Engineer: The target is a nuclear transport factor 2 family protein from Pseudomonas.

Target sequence: MTLKEQIQAVEDALAAAMSKKNSAEIASLYAVDARLMPHGVPTLSGRTAIQGFFDQAFNMGIVGGKFTALEVEGTDDEASEIGSFELFVETSPGIRGTAEKGRYFVMWKRVEGQWLLFRDIINSDENSN

Starting minibinder sequence: MEEESEEAVEAREALRYIVRRIRRGMEGGSAATRVYFLRIYKKVVEPKIEEVSEPDREFFRKAFEELEEAVERRR

Structure prediction before any mutation:
């Protein structure tokens, strides 16, 4: 697999964990010392804070996401990614829609053969005209 | 005695569902995180509020304003 395909596979695992609302599984895809930086939110440091962010997403009705790697560059053990995302909400039982779209930048590191999110910056761009 | 359109009925039910869901999820997390996710919902809720008739429109405007205030107030 190419580097981009390897990174996309982890993004797909993240989406799968979100569809299960498994915030512990989501947090395990992040490095132990990862940083998550949503717009307007103080930096979330470490797996516990990141898990809490996704717990709150699910508590408030986020039901999934889709994450697409657009550009990936790196080495065997470090990578950078520019990607796009969609977040989904349930608007009635069994009916979902896209509530948010945006872009993100992620620095990755490979730890014991596993690609982990290391620095994750989120930018919502649905209003960018 | 106002006749309701199918769209107005569907919008009312969606609003009821969304507001209940947000209320259940307001506990825990930081205020900033709650504001972050509430703003995502605003993009869905505001158009639907315009699809319902009075007095439901005013009811849901107030309900959502109260959610916004509560989220911003709590630490």
């Amino acid at each position: 697999m190419t580097l981009k395909e390897q990174i996309q596979a982890v993004e797909d695992a993240l989406a799968a964990a979100m569809s299960k609302k498994n915030s512990a599984e989501i947090a395990s895809l992040y490095a132990v010392d990862a940083r998550l930086m949503p717009h307007g939110v103080p930096t979330l440091s470490g797996r516990t804070a990141i898990q809490g962010f996704f717990d709150q997403a699910f508590n408030m009705g986020i039901v999934g996401g889709k994450f697409t790697a657009l550009e990936v560059e790196g080495t065997d053990d470090e990578a950078s990614e520019i990607g796009s995302f969609e977040l989904f909400v349930e608007t009635s039982p069994g009916i979902r829609g896209t509530a948010e779209k945006g872009r993100y930048f992620v620095m990755w590191k490979r730890v014991e053969g596993q690609w982990l999110l290391f620095r994750d910056i989120i930018n919502s761009d649905e209003n960018s005209n | 005695m106002e006749e309701e359109s199918e769209e107005a009925v569907e919008a009312r039910e969606a609003l009821r569902y969304i507001v209940r869901r947000i209320r259940r999820g307001m506990e825990g997390g930081s205020a900033a995180t709650r504001v972050y996710f509430l703003r995502i919902y605003k993009k869905v809720v505001e158009p639907k509020i315009e699809e319902v008739s009075e007095p439901d429109r005013e009811f849901f405007r107030k309900a959502f304003e109260e959610l916004e205030e509560a989220v911003e107030r709590r630490r």

Analyst: All structures and binding effects here are computed predictions, not laboratory measurements.

Engineer: In the binder, what do phenylalanine in place of Tyr17 and methionine in place of Tyr41 do to affinity?

Analyst: They raise predicted affinity greatly, and this becomes the working design. Phe17 still lies against target Glu90 through Pro93, without the hydrogen bond to Glu90. Met41 gives up contact with target Met60 and Gly61, including backbone hydrogen bonds, but keeps target Val89, which binder Val44 now also touches. Nonpolar packing may suit this patch better than hydroxyls that must shed water, though neither substitution can be credited alone.

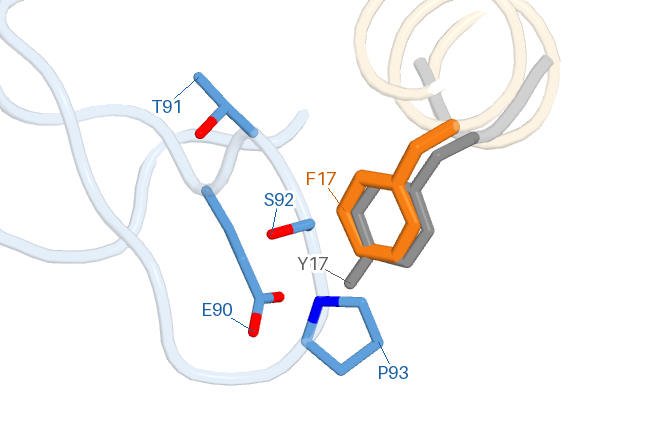
Phenylalanine in place of Tyr17, with the old side chain gray, the new one orange, and target Glu90 through Pro93 blue. These views use one predicted model apiece and draw its polar contacts as dashes; the description keeps to bonds found in a majority of the models.

Engineer: In which direction do valine in place of Ile18, tryptophan in place of Tyr36 and arginine in place of Lys43 push binding?

Analyst: Sharply downward in the prediction, so the working design stands. Val18 and Arg43 keep the old contacts. Trp36 adds target Leu87 and a hydrogen bond to the target's His39 backbone, while binder Ala32 loses target Val41. The larger ring may fit awkwardly despite its extra contacts.

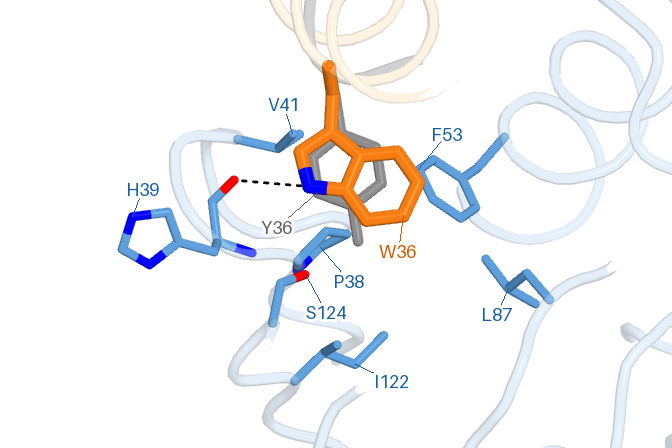
Tryptophan in place of Tyr36, near target Pro38, His39, Val41, Phe53 and Leu87.

Engineer: With glutamine in place of Gly25 and isoleucine in place of Phe37, does the binder hold on more tightly?

Analyst: Seemingly not; its predicted grip loosens, and both are dropped. Ile37 lacks the ring's contacts with target Phe53 and Gln56. Gln25 meets target Asn59, but binder positions 25, 28 and 29 lose backbone hydrogen bonds to target Gln56. A new one from binder Ser30 apparently cannot compensate.

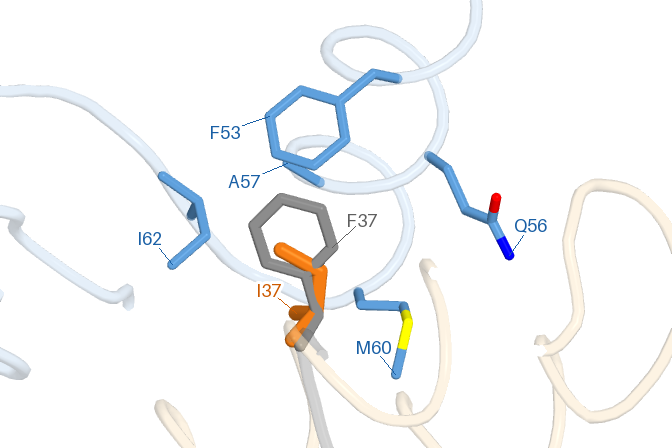
Isoleucine in place of Phe37, near target Phe53, Gln56, Ala57, Met60 and Ile62.

Engineer: What happens to affinity with phenylalanine in place of Ala32, tyrosine in place of Phe37 and arginine in place of Lys43?

Analyst: Computed affinity falls, so none is kept. Phe32 adds target Pro42. Tyr37 hydrogen-bonds to the target's Phe53 backbone but loses target Ile62, suggesting that the hydroxyl shifts the ring in its nonpolar site. Arg43 loses a hydrogen bond to target Ser128, and binder Arg21 its salt bridge with target Glu90.

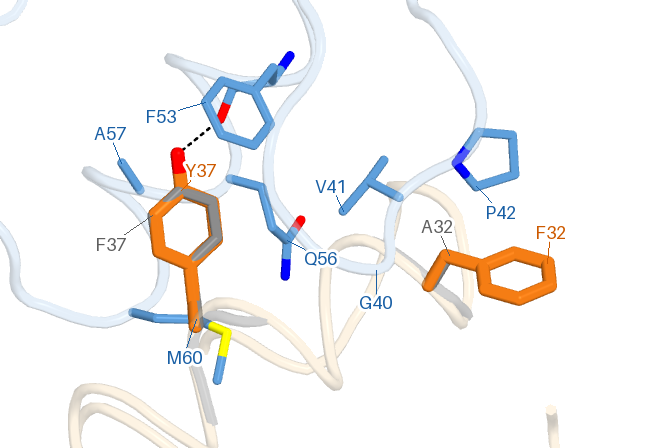
Tyrosine in place of Phe37 and phenylalanine in place of Ala32, near target Val41, Pro42, Phe53 and Met60.

Engineer: Which way does binding move with lysine in place of Arg21, isoleucine in place of Leu38 and valine in place of Ile40?

Analyst: Predicted binding stays about level, and the working design is unchanged. All three preserve their packing, against target Gly61, Met60, and Ala99 with Glu100, respectively. Salt bridges from binder positions 21 and 39 to target Glu90 and Glu100 disappear, so these may contribute little.

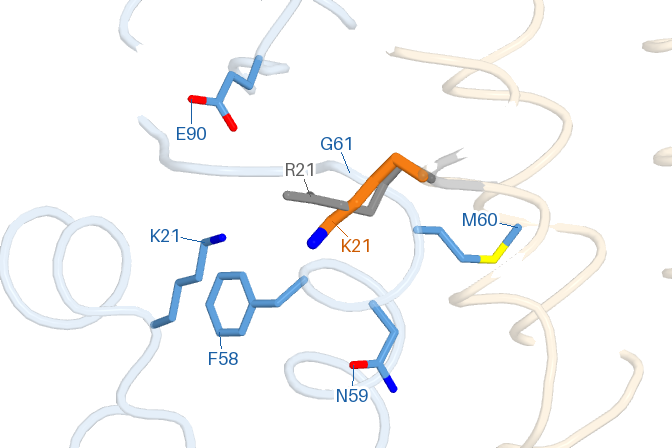
Lysine in place of binder Arg21, near target Lys21, Gly61 and Glu90.

Engineer: Is the grip tighter with glutamine in place of Ala32 and tryptophan in place of Tyr36?

Analyst: No, the modelled grip is far looser, and neither stays. Gln32 touches target Pro42 instead of Val41, and Trp36 again bonds to the target's His39 backbone. Both steps with Trp36 fare badly and separate binder position 32 from target Val41, which casts suspicion on tryptophan without isolating it.

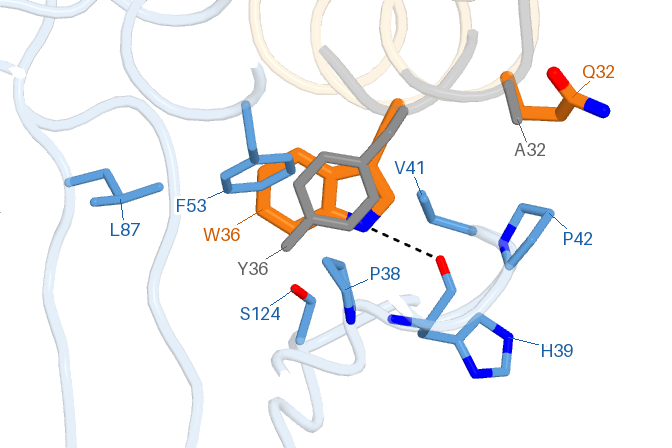
Tryptophan in place of Tyr36 and glutamine in place of Ala32, near target His39, Val41, Pro42 and Phe53.

Engineer: What do proline in place of Gly25, arginine in place of Gly29 and arginine in place of Lys43 do to affinity?

Analyst: They cut predicted affinity steeply and are discarded. Arg29 gains a salt bridge with target Asp55, but both glycines' backbone bonds to target Gln56 vanish. Arg43 loses target Ser128, and binder Arg21 leaves target Gly61 and Glu90. Proline, lacking a backbone amide hydrogen, may distort the first helix.

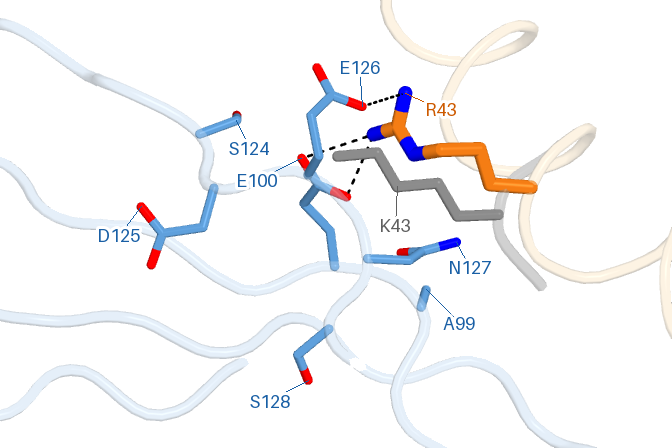
Arginine in place of Lys43, near target Glu100 and Ser128.

Engineer: Where do methionine in place of Phe37 and asparagine in place of Arg39 push binding?

Analyst: Far downward, by prediction, so the working design stays. Phe37 had nestled among target Phe53, Ala57, Met60 and Ile62, and Arg39 had paired with target Glu100. The variant cannot be placed reliably on the target, so there are no new contacts to explain the drop.

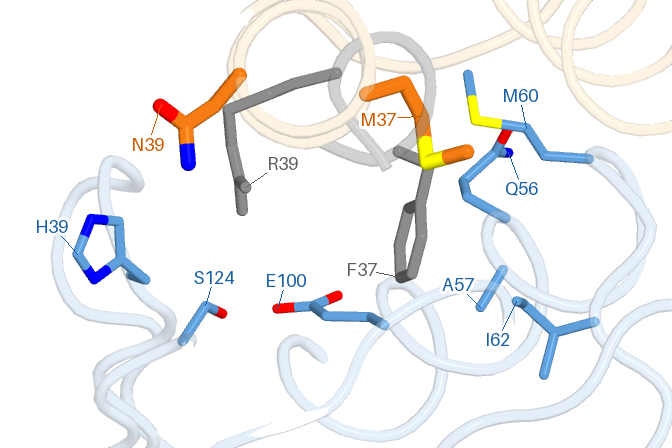
Methionine in place of Phe37 and asparagine in place of Arg39, with target Ala57, Met60, Ile62 and Glu100.

Engineer: Does the binder hold more firmly with tyrosine in place of Phe17, glutamate in place of Arg39 and alanine in place of Met41?

Analyst: Its expected hold is much weaker, and all are dropped. Tyr17 regains its hydrogen bond to target Glu90 but leaves target Thr91 through Pro93. Ala41 no longer reaches target Val89, and Glu39 loses the bridge to target Glu100, whose charge it now shares. Lost packing plausibly outweighs the recovered bond.

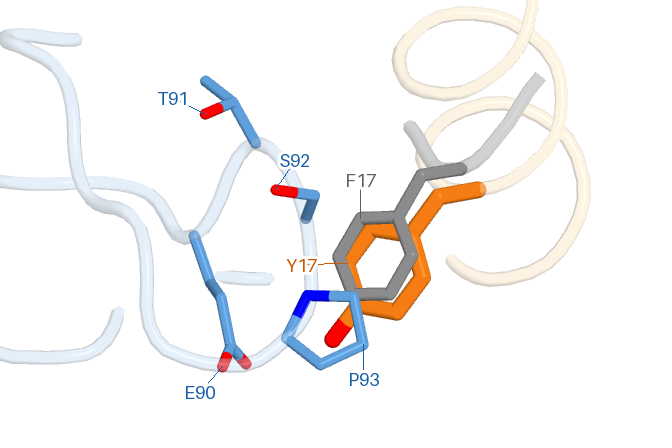
Tyrosine in place of Phe17, near target Glu90 through Pro93.

Engineer: How does affinity respond to tryptophan in place of Phe17 and alanine in place of Tyr36?

Analyst: Computed affinity drops heavily, so neither is retained. Trp17 keeps the same partners, but Ala36 only grazes target His39 and Val41, where tyrosine covered target Pro38, Val41 and Phe53. Binder Ala32 and Arg39 also lose contacts. Uncovering that nonpolar patch is the likelier cause.

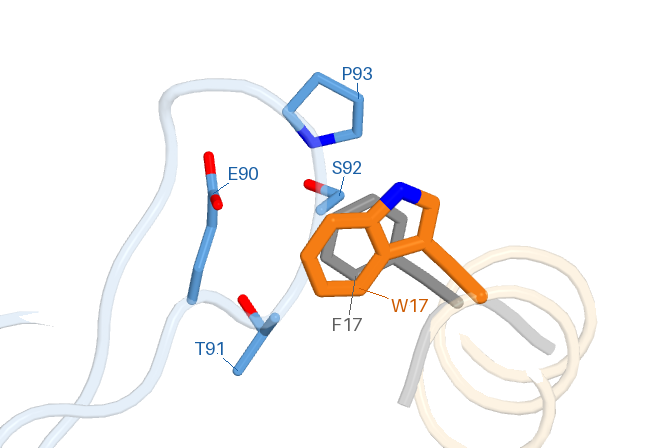
Tryptophan in place of Phe17, near target Glu90 through Pro93.

Engineer: In which direction do alanine in place of Gly29 and phenylalanine in place of Tyr36 take binding?

Analyst: Downward in the prediction, and both are set aside. Phe36 keeps the ring's contacts and adds target His39. Ala29 touches target Gln56, but binder positions 28 and 29 lose their backbone bonds to it, and binder Arg39 loses its salt bridge. The altered loop or the missing hydroxyl could be responsible.

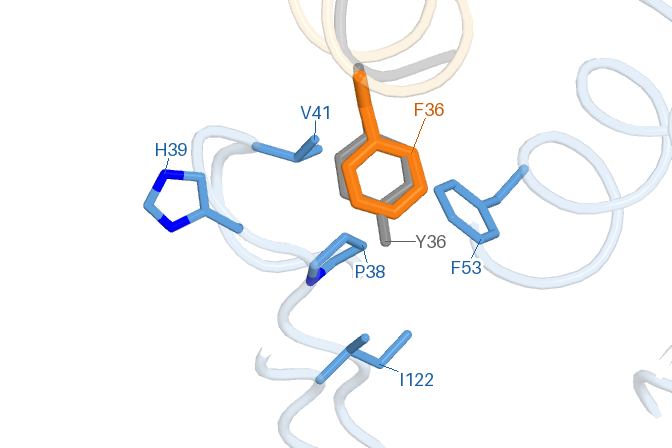
Phenylalanine in place of Tyr36, near target Pro38, His39, Val41 and Phe53.

Engineer: Do serine in place of Ala14 and leucine in place of Ile22 tighten the grip?

Analyst: Seemingly yes; predicted binding improves, and both enter the working design. Ala14 only brushed target Thr91, whereas serine hydrogen-bonds to its backbone. Leu22 rests against target Met60, which isoleucine scarcely reached. Each appears to turn a near miss into a contact with little or no added bulk.

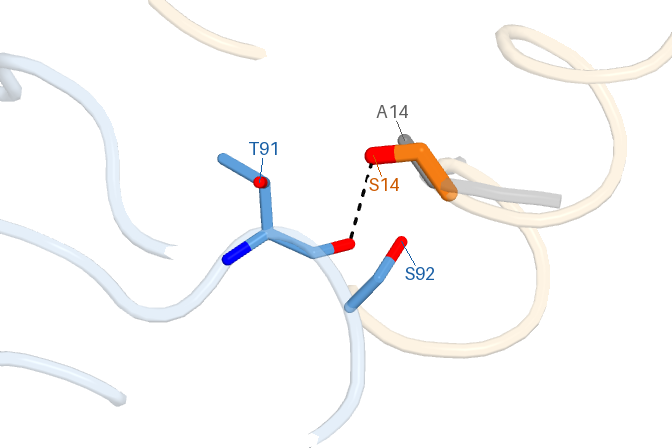
Serine in place of Ala14, near target Thr91 and Ser92.

Engineer: What do proline in place of Gly29, valine in place of Thr33 and valine in place of Arg34 do to affinity?

Analyst: They raise modelled affinity, and all three are carried forward. Val33 keeps threonine's contacts with target Phe53 and Gln56, with a methyl replacing the hydroxyl. Val34 settles against target Gln56 and Met60, which arginine only skimmed. Pro29 gives up a backbone bond to target Gln56, but the more nonpolar face, or perhaps a stiffer loop, may outweigh that.

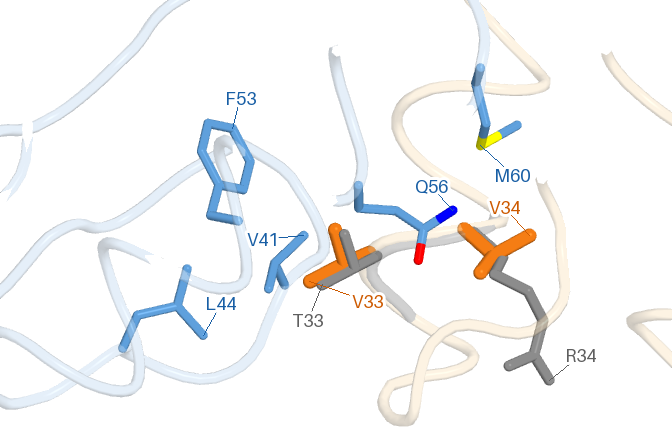
Valine in place of both Thr33 and Arg34, near target Phe53, Gln56 and Met60.

Engineer: Which way do methionine in place of Leu38 and asparagine in place of Ile40 push binding?

Analyst: Steeply downward, as computed, so neither is adopted. Met38 still touches target Met60. Asn40 stays against target Ala99 and Glu100 and hydrogen-bonds to the latter, but burying its polar amide may cost more than that bond returns. Binder Met26 also loses target Met60, and binder Gly28 its bond to target Gln56.

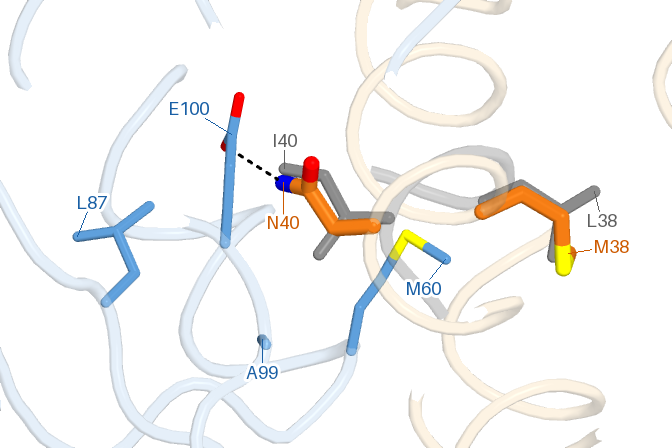
Asparagine in place of Ile40 and methionine in place of Leu38, near target Met60, Leu87, Ala99 and Glu100.

Engineer: Does a variant with tyrosine in place of Ile18 and alanine in place of Lys43 hold on more tightly?

Analyst: Its predicted grip loosens greatly, and the working design stands. Tyr18 keeps target Thr91 and adds target Val89, but Ala43 cannot make lysine's salt bridge with target Glu100. The binder's Met26 and Gly28 contacts go too. The lost charge pair or the added bulk could be to blame.

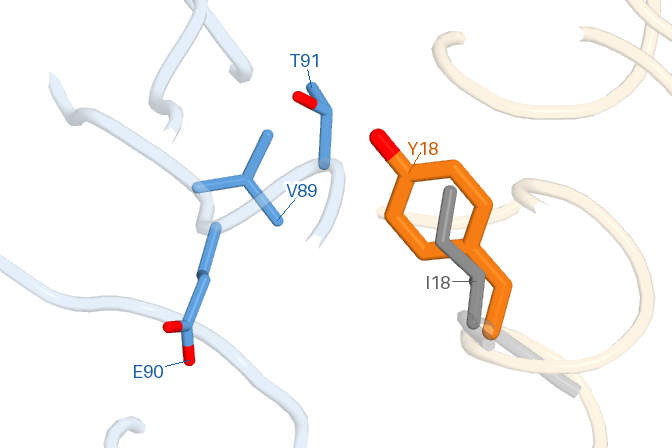
Tyrosine in place of Ile18, near target Val89, Glu90 and Thr91.

Engineer: What becomes of affinity with glutamine in place of Arg21 and methionine in place of Phe37?

Analyst: It is predicted to fall, so both are dropped. Gln21 keeps its packing but loses the bridge to target Glu90. Met37, like isoleucine earlier, misses target Phe53 and Gln56, suggesting that a flat ring spans this site better. Binder Gly25 and Gly28 lose their bonds to target Gln56, although binder Ser30 gains one.

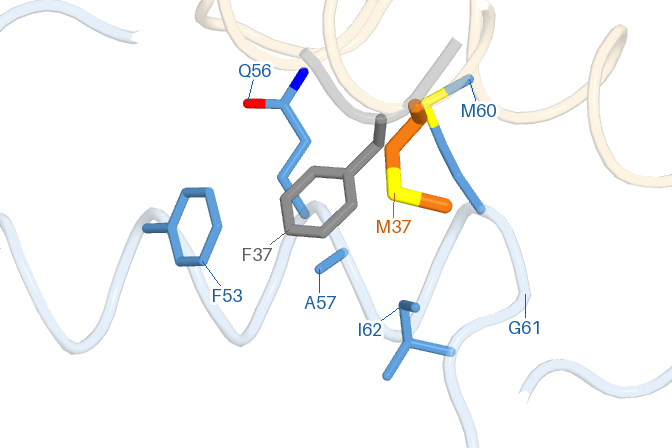
Methionine in place of Phe37, near target Phe53, Gln56, Ala57, Met60 and Ile62.

Engineer: Where does binding go with glutamate in place of Ser14 and tryptophan in place of Ala32?

Analyst: Nowhere much in the prediction, so the working design is unchanged. Glu14 trades the hydrogen bond to target Thr91 for packing, and binder Lys48 leaves that residue. Trp32 rests on target Pro42 instead of Val41. Both positions may tolerate larger side chains, unless opposing effects cancel.

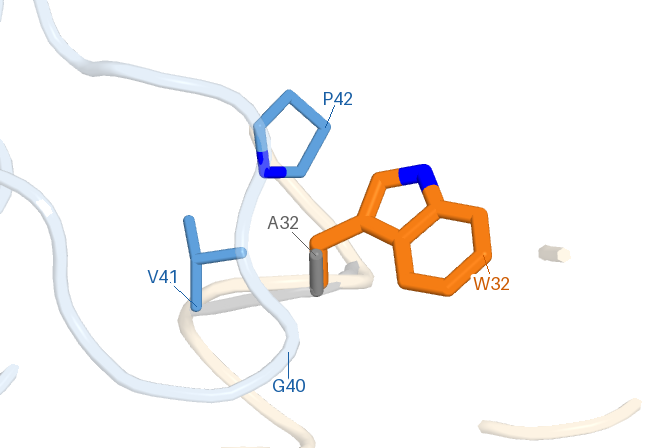
Tryptophan in place of Ala32, near target Gly40, Val41 and Pro42.

Engineer: Is the hold stronger with leucine in place of Ser14, histidine in place of Phe17 and leucine in place of Lys48?

Analyst: Seemingly not; the computed hold weakens, and none is kept. Leu14 touches target Thr91 without serine's hydrogen bond, while binder Leu48 and Ile18 lose that residue. His17 makes no lasting contact where phenylalanine covered target Glu90 through Pro93. A smaller, more polar ring probably anchors this stretch poorly.

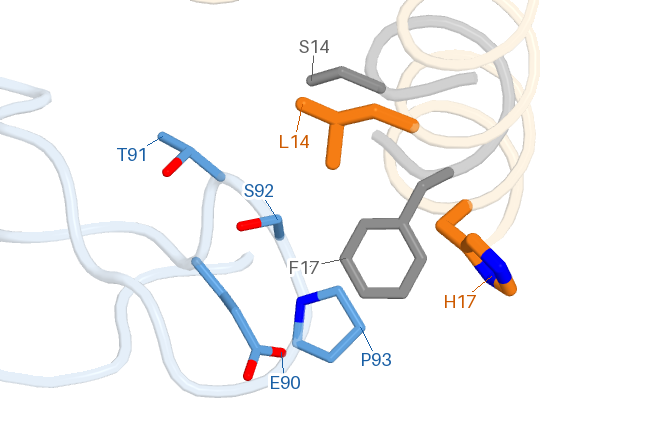
Histidine in place of Phe17 and leucine in place of Ser14, near target Glu90 through Pro93.

Engineer: What do phenylalanine in place of Leu22 and methionine in place of Ile40 do to affinity?

Analyst: They reduce predicted affinity and are left out. Phe22 keeps target Met60, and Met40 adds target Leu87, but the binder's Met26 and Gly28 contacts disappear. The bulkier or longer side chains may nudge that loop away from the target.

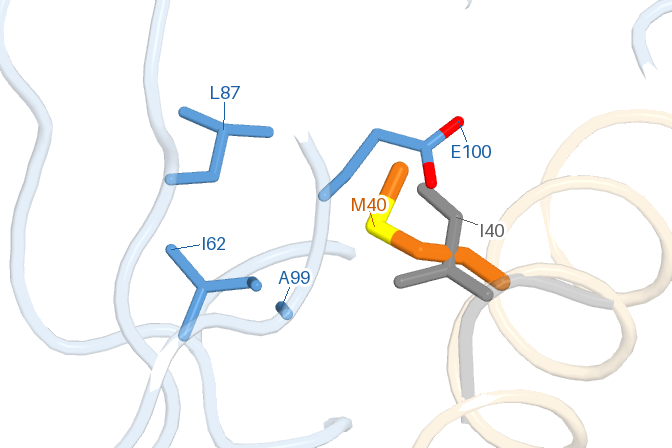
Methionine in place of Ile40, near target Ile62, Leu87, Ala99 and Glu100.

Engineer: Which design is best overall?

Analyst: The working design carrying Ser14, Phe17, Leu22, Pro29, Val33, Val34 and Met41. It is predicted to bind far better than the start, with a confidently modelled interface.

Final sequence: MEEESEEAVEARESLRFIVRRLRRGMEGPSAAVVVYFLRIMKKVVEPKIEEVSEPDREFFRKAFEELEEAVERRR

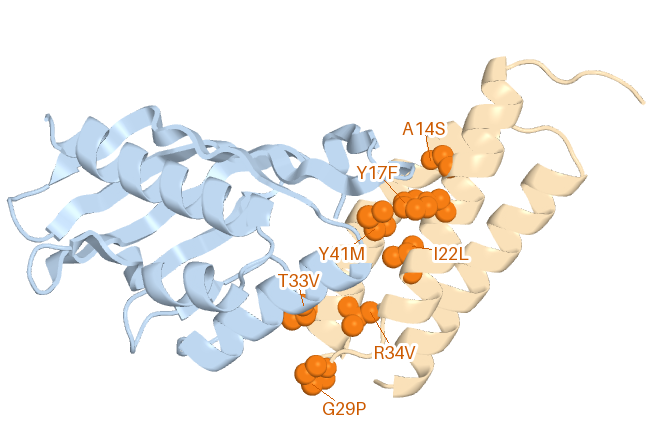
The whole final complex, with the target pale blue, the binder pale orange, and side chains that differ from the start as orange spheres.

Engineer: What does this target want from a binder?

Analyst: The predictions favor snug, largely nonpolar packing, though each position's preference is inferred from grouped substitutions. Three binder rings appear to carry the interface: Phe17 on target Glu90 through Pro93, Tyr36 on target Pro38, Val41 and Phe53, and Phe37 among target Phe53, Gln56, Ala57, Met60 and Ile62.

Around them, they favor moderately sized nonpolar binder residues: Leu22, Val34 and Leu38 at target Met60, Val33 at target Phe53, and Ile40, Met41 and Val44 along target Val89 and Ala99. Polar support comes from binder Ser14 at target Thr91, binder Lys43 at target Glu100, and the binder's Gly25 and Gly28 backbones at target Gln56.

They disfavor variants that replace those three rings, put proline at binder position 25, make position 40 polar, or trim positions 41 or 43 to alanine. An extra hydrogen bond or salt bridge is no assurance of tighter predicted binding, especially when existing contacts are lost.